# Nanobody substitutions at the surface of a nuclear transport factor 2 family protein

The target is a nuclear transport factor 2 family protein from Microbacteriaceae.

Target sequence: MPSISAALRDLLGATDLTVEDALTRHVADDYRQSTDGTWIDRAAFAAQLTQLRGFVEHIDIEVKGELTQGASYAERHVITVTGRDGSTGSQEVYLFGEIAADGRFAWLEELTRALPTA

Starting nanobody, numbered sequentially along the chain: EVQLVESGGGVVQPGRSLRLSCAASGFTLRNYIMHWVRQAPGKGLEWIGNIDPMNIEFYNPSLKSLVTISRDDSTNTLYLQMNSLRAEDTAIYYCARQAADENRREHEFDSWGKGTLVTVSS

This is the structural model for those sequences.
């Protein structure tokens, strides 16, 4: 079953997949996503992932809730990112999106809330 | 051609707030990890923090209660909000872009602005 938390582990976690291979596995060819109201296309997302892989050492995702009904997908999670410099950042994410007929994500819309760092 | 231009520096009294801007051209800020760094007179560089494409903010622990980094995608501008300024916050403030390399295991900066001077004095 597709999940965004599983996709994020392939995109940013410990993986030997390239950015493009991870995207091909998890998102549709015409994928778009919004984070806090800013929409980007698949190519822009790939560029962002390349940047993030240069900084991110480790991610930890705690799924707080997940629902799938038909093509509709929703997830609430907390992600904690550890950078290669040892710094940490955390955010709570509420997302809603659509799963394409082939099981890949067609689009996602996310709202984020910064969490106090420990 | 990549350019970063900081602005908003000046002389401020202790206890006041100040917002610095970093105007970017030649690239889309949203796609990069963007940093703020400062250098006080006679001191080395001090990392302040960064904001990444996921909107996750990271801060130097000694500064995190005093500063906030934000970004305006529509104007391609990075911001540093500084509150409760102290004399030790007197420094040249720089914005910097992290190099894009999915195989790099440590972060490096590939572009810097010329800086903007903040002087905190009575």
């Amino acid at each position: 079953m597709p999940s965004i938390s599983a996709a994020l582990r392939d995109l940013l976690g410990a993986t030997d997949l390239t950015v493009e291979d991870a995207l091909t596995r998890h998102v549709a060819d015409d994928y778009r996503q919004s984070t806090d109201g800013t929409w980007i296309d698949r190519a822009a997302f790939a560029a962002q992932l390349t940047q993030l892989r240069g900084f991110v050492e480790h991610i930890d995702i705690e799924v707080k809730g997940e629902l799938t009904q038909g093509a509709s997908y929703a997830e609430r999670h907390v992600i904690t990112v550890t950078g290669r410099d040892g710094s940490t950042g955390s955010q709570e994410v509420y997302l809603f999106g659509e799963i394409a007929a082939d099981g890949r994500f067609a689009w996602l819309e996310e709202l984020t809330r910064a969490l106090p760092t420990a | 051609e990549v350019q970063l231009v900081e602005s908003g520096g000046g002389v401020v009294q202790p206890g006041r707030s100040l917002r610095l801007s970093c105007a970017a051209s030649g690239f889309t800020l949203r796609n990069y990890i963007m940093h703020w760094v400062r250098q006080a007179p006679g001191k080395g560089l001090e990392w302040i923090g960064n904001i990444d494409p996921m909107n996750i903010e990271f801060y130097n622990p000694s500064l995190k209660s005093l500063v906030t980094i934000s970004r305006d995608d529509s104007t391609n501008t990075l911001y540093l909000q500084m509150n409760s300024l102290r004399a030790e916050d007197t420094a040249i403030y720089y914005c910097a872009r992290q190099a894009a390399d999915e195989n790099r295991r440590e972060h490096e900066f590939d572009s810097w602005g010329k800086g903007t001077l903040v002087t905190v004095s009575s």

All structures and binding changes described here are computational predictions, not experimental observations.

## CDR1 and CDR2 against the target's helix and strands

Design 1 combines R30->Y, Y32->H and I56->W. In the starting binder, R30 rests against target T38, Y32 against target Q51, and I56 against target V81, G89 and Q91. Computed binding goes down sharply, and the starting sequence remains the current lead. The variant cannot be placed reliably on the target, so there are no new contacts to show which substitution is responsible.

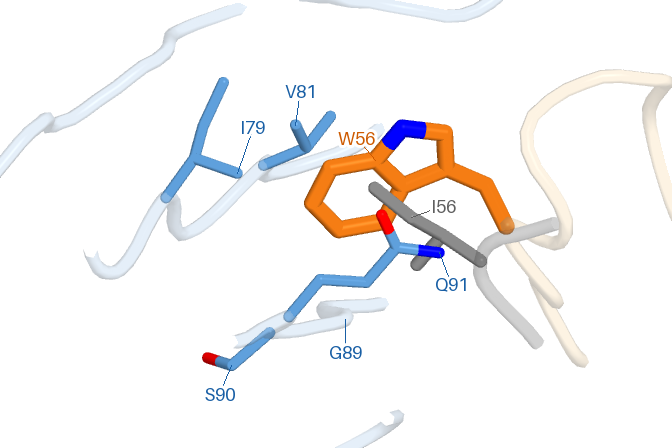
Binder I56->W, with the old side chain in gray, the new one in orange, and target residues including V81, G89 and Q91 in blue. Here and below, any dashes link polar atoms that lie close in one sampled model; a bond that most other predictions lack is treated as absent in the text.

Design 2 makes N31->D and E57->D. Binder N31 lies against target Q48 and hydrogen-bonds to it, while E57 only grazes target T88 and G89. The pair scores far below the current lead and is dropped. One change adds a negative charge and the other shortens an acidic side chain, but the modelled complex is again too uncertain to explain the loss.

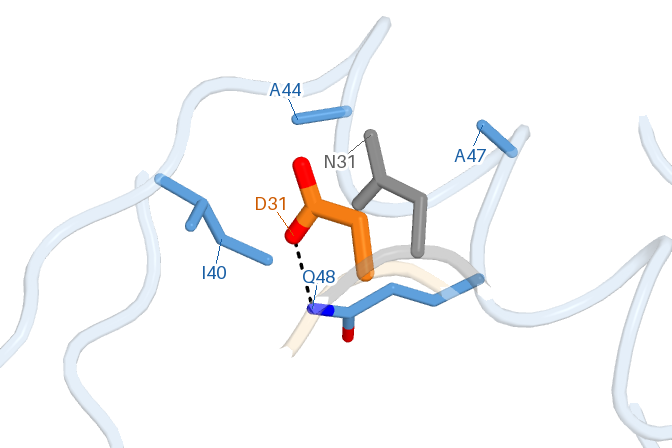
Binder N31->D beside target I40, A44, A47 and Q48.

Design 3 carries F58->M alone. The phenylalanine covers a patch formed by target F55, V81, S87, T88 and G89. This substitution is predicted to improve binding, and the design becomes the current lead. Methionine reaches the same residues, while binder W47 gains contact with target S87, binder D73 settles against target T38, and binder N55 adds a backbone hydrogen bond to target Q91. A flexible thioether may cover this patch while letting its neighbors seat more closely than a rigid ring does.

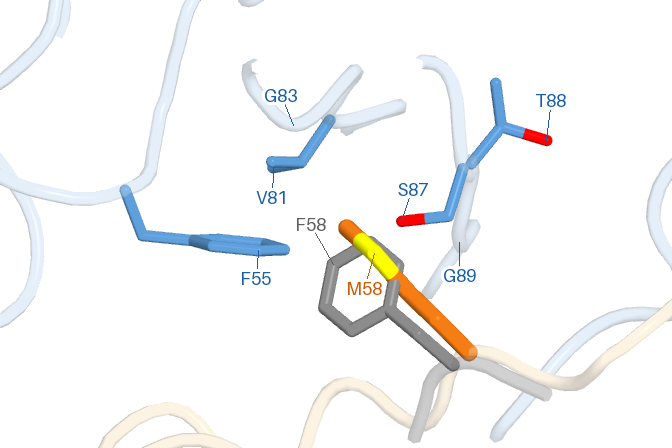
Binder F58->M with target F55, V81, S87, T88 and G89.

Design 4 introduces I56->F, replacing the branched side chain that meets target V81, G89 and Q91. It is far inferior by the score, so I56 stays. The ring keeps those partners and adds target S90, but binder N31 loses its hold on target Q48, and binder P53 separates from target L52. The larger residue probably shifts the binder, gaining local contact at the expense of the fit along the helix.

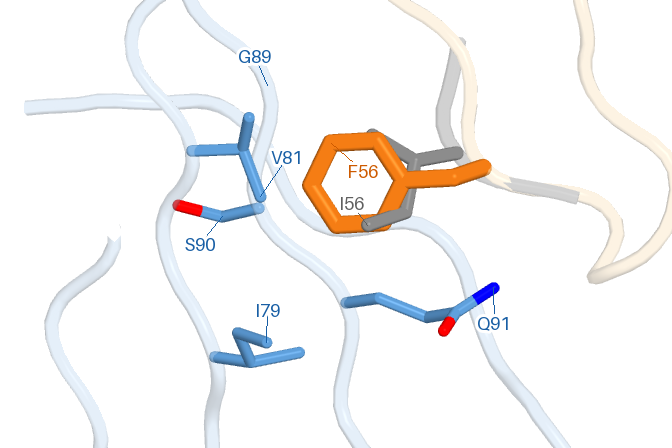
Binder I56->F among target I79, V81, G89, S90 and Q91.

## CDR3 on the helix and CDR2 on the strands

Design 5 pairs Q98->D with A100->S. Binder Q98 touches target Q51 and makes a backbone hydrogen bond to it, whereas A100 only brushes that residue. Computed binding goes up, and both substitutions join M58 in the current lead. D98 retains the backbone bond, and S100 lies against target G54 and F55. Binder D101 now meets target T50, and binder E102 forms a backbone-to-backbone hydrogen bond with T50 and contacts target R53, although binder R104 lets go of target R84. CDR3 appears to settle more closely along the helix, an effect that cannot be assigned to either substitution alone.

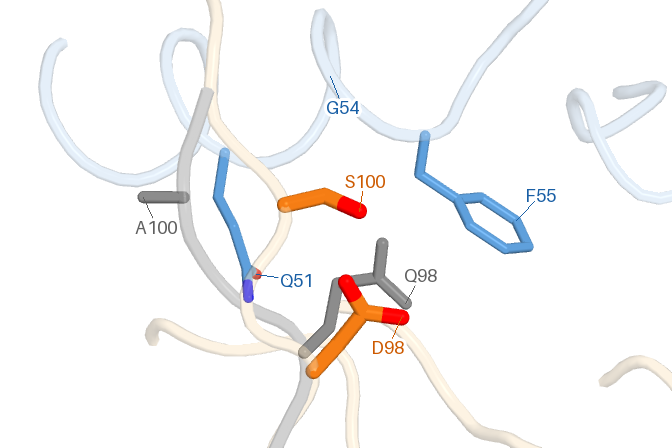
Binder Q98->D and A100->S near target Q51, G54 and F55.

Design 6 combines I33->V, M54->L and I56->F. Binder I33 contacts target Q51, L52 and F55, M54 contacts target L12 and L52, and I56 sits on target V81, G89 and Q91. The combination is predicted to impair binding severely and is not kept. V33 no longer reaches target L52, L54 exchanges target L12 for F45, and F56 adds target I79 and S90. Binder S100 also loses target F55. All three positions remain hydrophobic, which suggests that shape matters as well as nonpolar character, though the individual effects are unresolved.

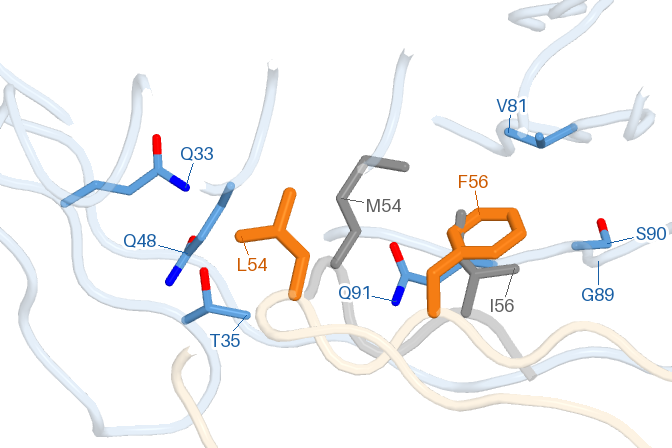
Binder M54->L and I56->F with target residues including T35, Q48, V81, G89 and Q91.

Design 7 makes S100->Y, where the serine adjoins target G54 and F55. It scores below the current lead, which keeps S100. The tyrosine retains G54 and forms a backbone hydrogen bond to target Q51, and binder H107 also engages both residues. However, binder I33 and D98 lose their own backbone bonds to Q51, and I33 leaves target L52. The large ring seems to rearrange the loops into a less favorable set of contacts.

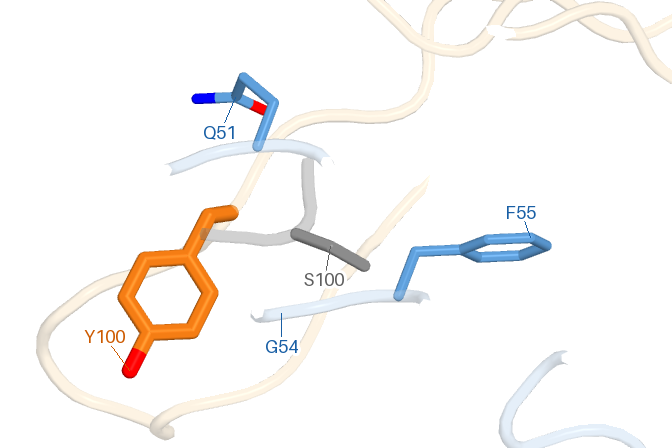
Binder S100->Y beside target Q51, G54 and F55.

Design 8 joins I56->F with E108->T. Binder I56 occupies its site on target V81, G89 and Q91, and E108 has no persistent partner on the target. Computed binding goes down steeply, and neither change is retained. T108 likewise makes no lasting contact. F56 adds target S90, and hydrogen bonds appear from binder R30 to the backbone of target T35 and from binder H107 to target D85. These gains apparently fail to offset the separation of binder N31 and Y32 from target Q48 and Q51.

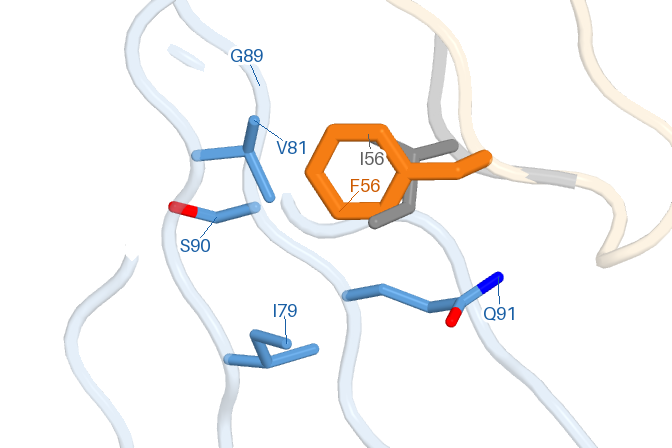
Binder I56->F with target I79, V81 and G89 through Q91.

Design 9 introduces M58->H together with the reversions D98->Q and S100->A. Binder M58 covers target F55, V81, S87 and T88, D98 bonds through its backbone to target Q51, and S100 touches target G54 and F55. The result scores far below the current lead and is set aside. H58 covers the same patch and hydrogen-bonds to the backbones of target V81 and G89. Q98 keeps its backbone bond, but A100 shifts to target Q51, and the contact of binder D101 and backbone bond of E102 with target T50 disappear. Undoing the CDR3 arrangement probably accounts for part of the loss, and burying a polar histidine may add to it.

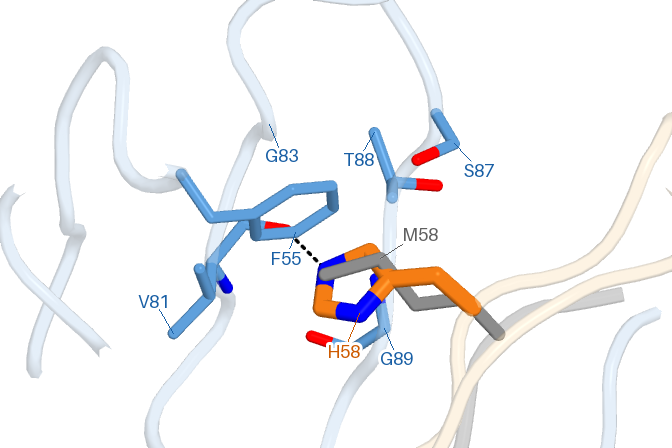
Binder M58->H with target F55, V81, S87, T88 and G89.

Design 10 makes D98->W and R104->N. Binder D98 supplies a backbone hydrogen bond to target Q51, and R104 only skims target G54. The pair is predicted to diminish binding, leaving the current lead unchanged. N104 remains marginal, while W98 gives up the bond and lies across target G54 and F55. Binder S100 loses G54, and binder I33 loses its contact and backbone bond with Q51. The indole plausibly competes for a surface that neighboring binder residues already use.

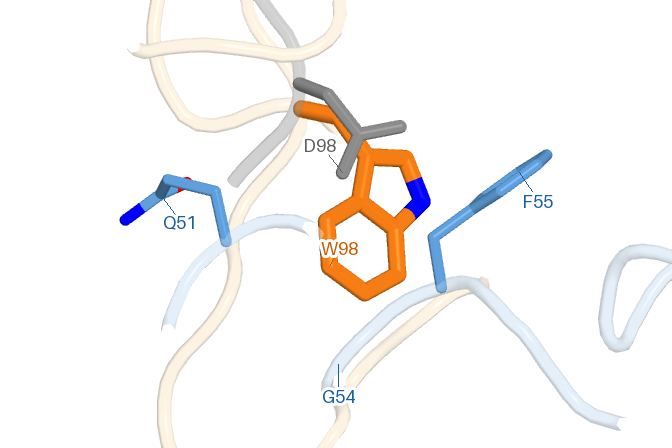
Binder D98->W near target Q51, G54 and F55.

Design 11 combines I56->F, S100->T and D101->K. Binder I56 meets target V81, G89 and Q91, S100 meets target G54 and F55, and D101 meets target T50. By the score this design is greatly inferior, and it is discarded. T100 makes only glancing contact, and K101 has no stable partner. F56 adds target S90, and binder R30 and Y59 bond to the backbones of target T35 and T88, respectively, but binder N31 and Y32 detach from target Q48 and Q51. The CDR1 losses resemble those in design 8, and a looser CDR3 may compound them.

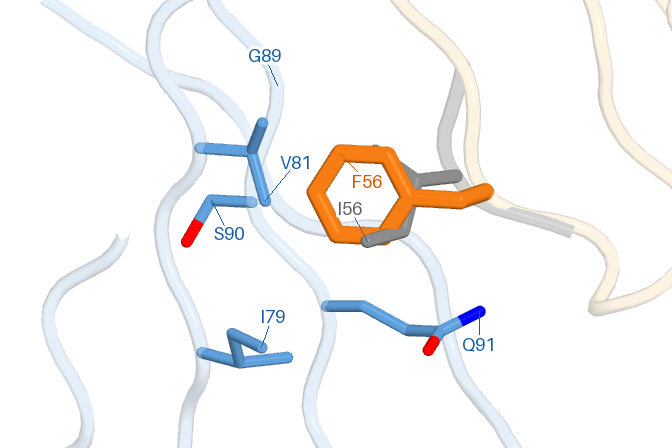
Binder I56->F next to target I79, V81, G89, S90 and Q91.

Design 12 pairs Y32->H with D101->E. Binder Y32 leans on target Q51, and D101 on the adjacent target T50. Computed binding goes down markedly, so both existing residues stay. H32 scarcely reaches Q51, and E101 makes only faint contact with target G54. Binder H107 gains a hydrogen bond to target D85, but binder N31, D98 and S100 lose interactions with target Q48, Q51 and G54, respectively. Although chemically modest, the changes together appear to loosen both loops from the helix.

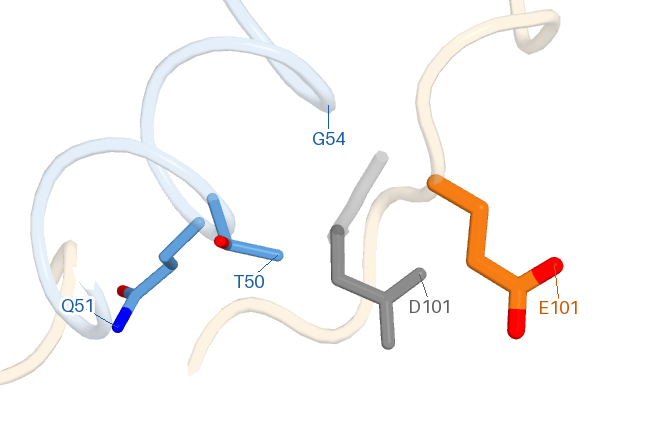
Binder D101->E beside target T50, Q51 and G54.

Design 13 applies I56->F alone to the current lead, at the site bounded by target V81, G89 and Q91. It is predicted to impair binding strongly and is not carried forward. F56 again adds target S90, and binder R30 bonds to the backbone of target T35. Meanwhile, binder M54 moves from target L12 to F45, N31 loses its close fit against target Q48, and S100 loses target F55. This substitution is therefore costly with either version of CDR3, probably because the ring cannot fit without displacing other parts of the binder.

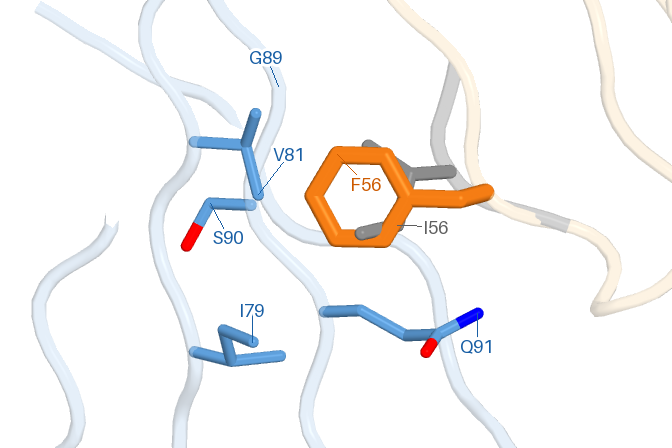
Binder I56->F and the surrounding target residues I79, V81, G89, S90 and Q91.

## CDR1 and CDR2 around target Q48 to F55

Design 14 makes R30->S, N31->L and D52->L. Binder R30 touches target T38, N31 contacts and hydrogen-bonds to target Q48, and binder D52 sits against target L52. The combination is predicted to boost binding and becomes the current lead. S30 forms a backbone hydrogen bond to Q48, L31 lies along target A44 and Q48, and binder L52 contacts both target L52 and F55. Replacing a carboxylate with leucine beside nonpolar residues plausibly avoids the cost of stripping water from a charge, and L31 may cover the helix better. The three contributions are not separated.

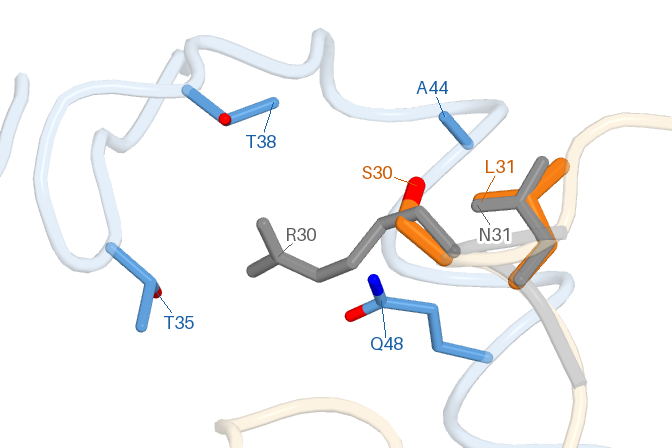
Binder N31->L and R30->S with target T35, T38, A44 and Q48.

Design 15 introduces S30->M, where the serine bonds through its backbone to target Q48. Computed binding is essentially unchanged, and the current lead keeps S30. Methionine preserves that bond and reaches target T38 and I40, while binder K64 gains a hydrogen bond to the backbone of target T117. The added contacts bring no clear benefit, perhaps because ordering a long side chain offsets them.

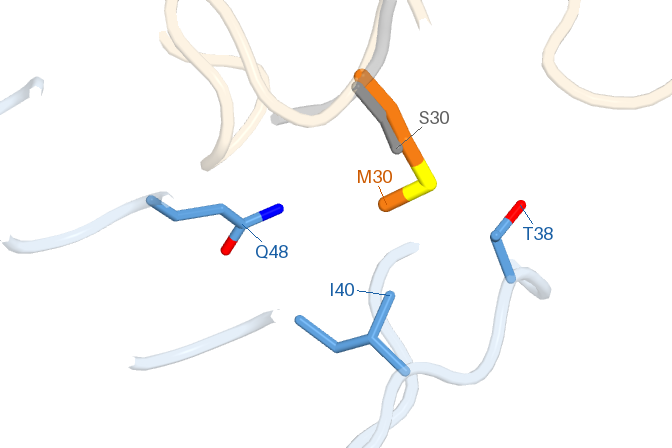
Binder S30->M near target T38, I40 and Q48.

Design 16 combines I33->T and M54->S. Binder I33 fits against target Q51, L52 and F55, and M54 against target L52, with their backbones bonding to target Q51 and Q91, respectively. The design is inferior by the score and is not adopted. Both backbone bonds survive, and T33 adds a side-chain hydrogen bond to Q51, but the nonpolar contacts at both positions vanish. Binder D98 trades its backbone bond to Q51 for a side-chain bond, while binder Y32 and R105 lose target Q51 and G54. Small polar residues seem to leave the hydrophobic face of the helix poorly covered.

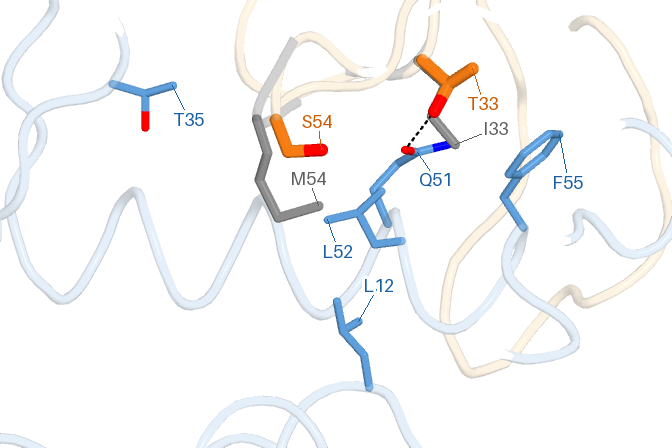
Binder I33->T and M54->S with target L12, T35, Q51, L52 and F55.

## The interface as a whole

Design 14 is the best overall and scores far above the starting nanobody. It carries R30->S, N31->L, D52->L, F58->M, Q98->D and A100->S.

Final sequence: EVQLVESGGGVVQPGRSLRLSCAASGFTLSLYIMHWVRQAPGKGLEWIGNILPMNIEMYNPSLKSLVTISRDDSTNTLYLQMNSLRAEDTAIYYCARDASDENRREHEFDSWGKGTLVTVSS

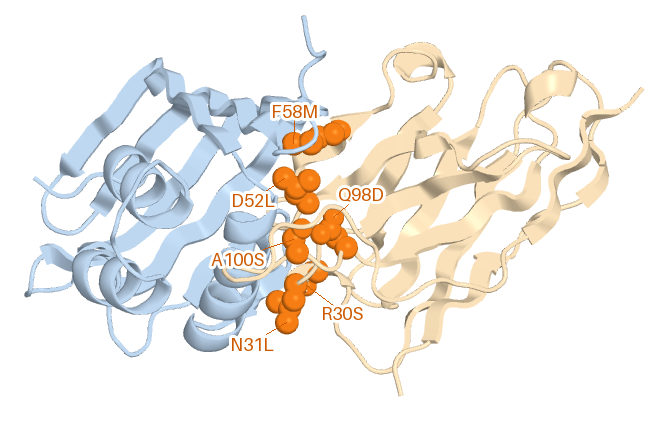
The whole final complex, with the target in pale blue, the binder in pale orange and the side chains that differ from the start as orange spheres.

The predictions favor a binder that covers target L52 and F55 with aliphatic or flexible nonpolar side chains, here binder I33, L52, M54 and M58. On the adjoining strands around target V81 and G89, they prefer isoleucine to phenylalanine at binder position 56 and methionine to phenylalanine at 58. These two preferences are the best supported, because single substitutions isolate them.

Along the helix, the favored arrangement places binder L31 against target A44 and Q48, and binder Y32 against target Q51. Backbone hydrogen bonds run from binder position 30, which accepts serine or methionine, to target Q48, from positions 33 and 98 to target Q51, and from positions 54 and 55 to target Q91 on the strand. Compact polar residues at binder positions 98 and 100 accompany a CDR3 that brings D101 and E102 against target T50, with E102 forming a salt bridge to target R53.

The predictions disfavor aromatic bulk at binder positions 56 and 100. With less certainty, because these changes occur only in combinations, they also disfavor tryptophan at 98, histidine at 32 or 58, aspartate at 31, and small polar residues at 33 and 54. On this target, added contacts tend not to raise computed binding when they come at the expense of the fit along the helix from Q48 to F55.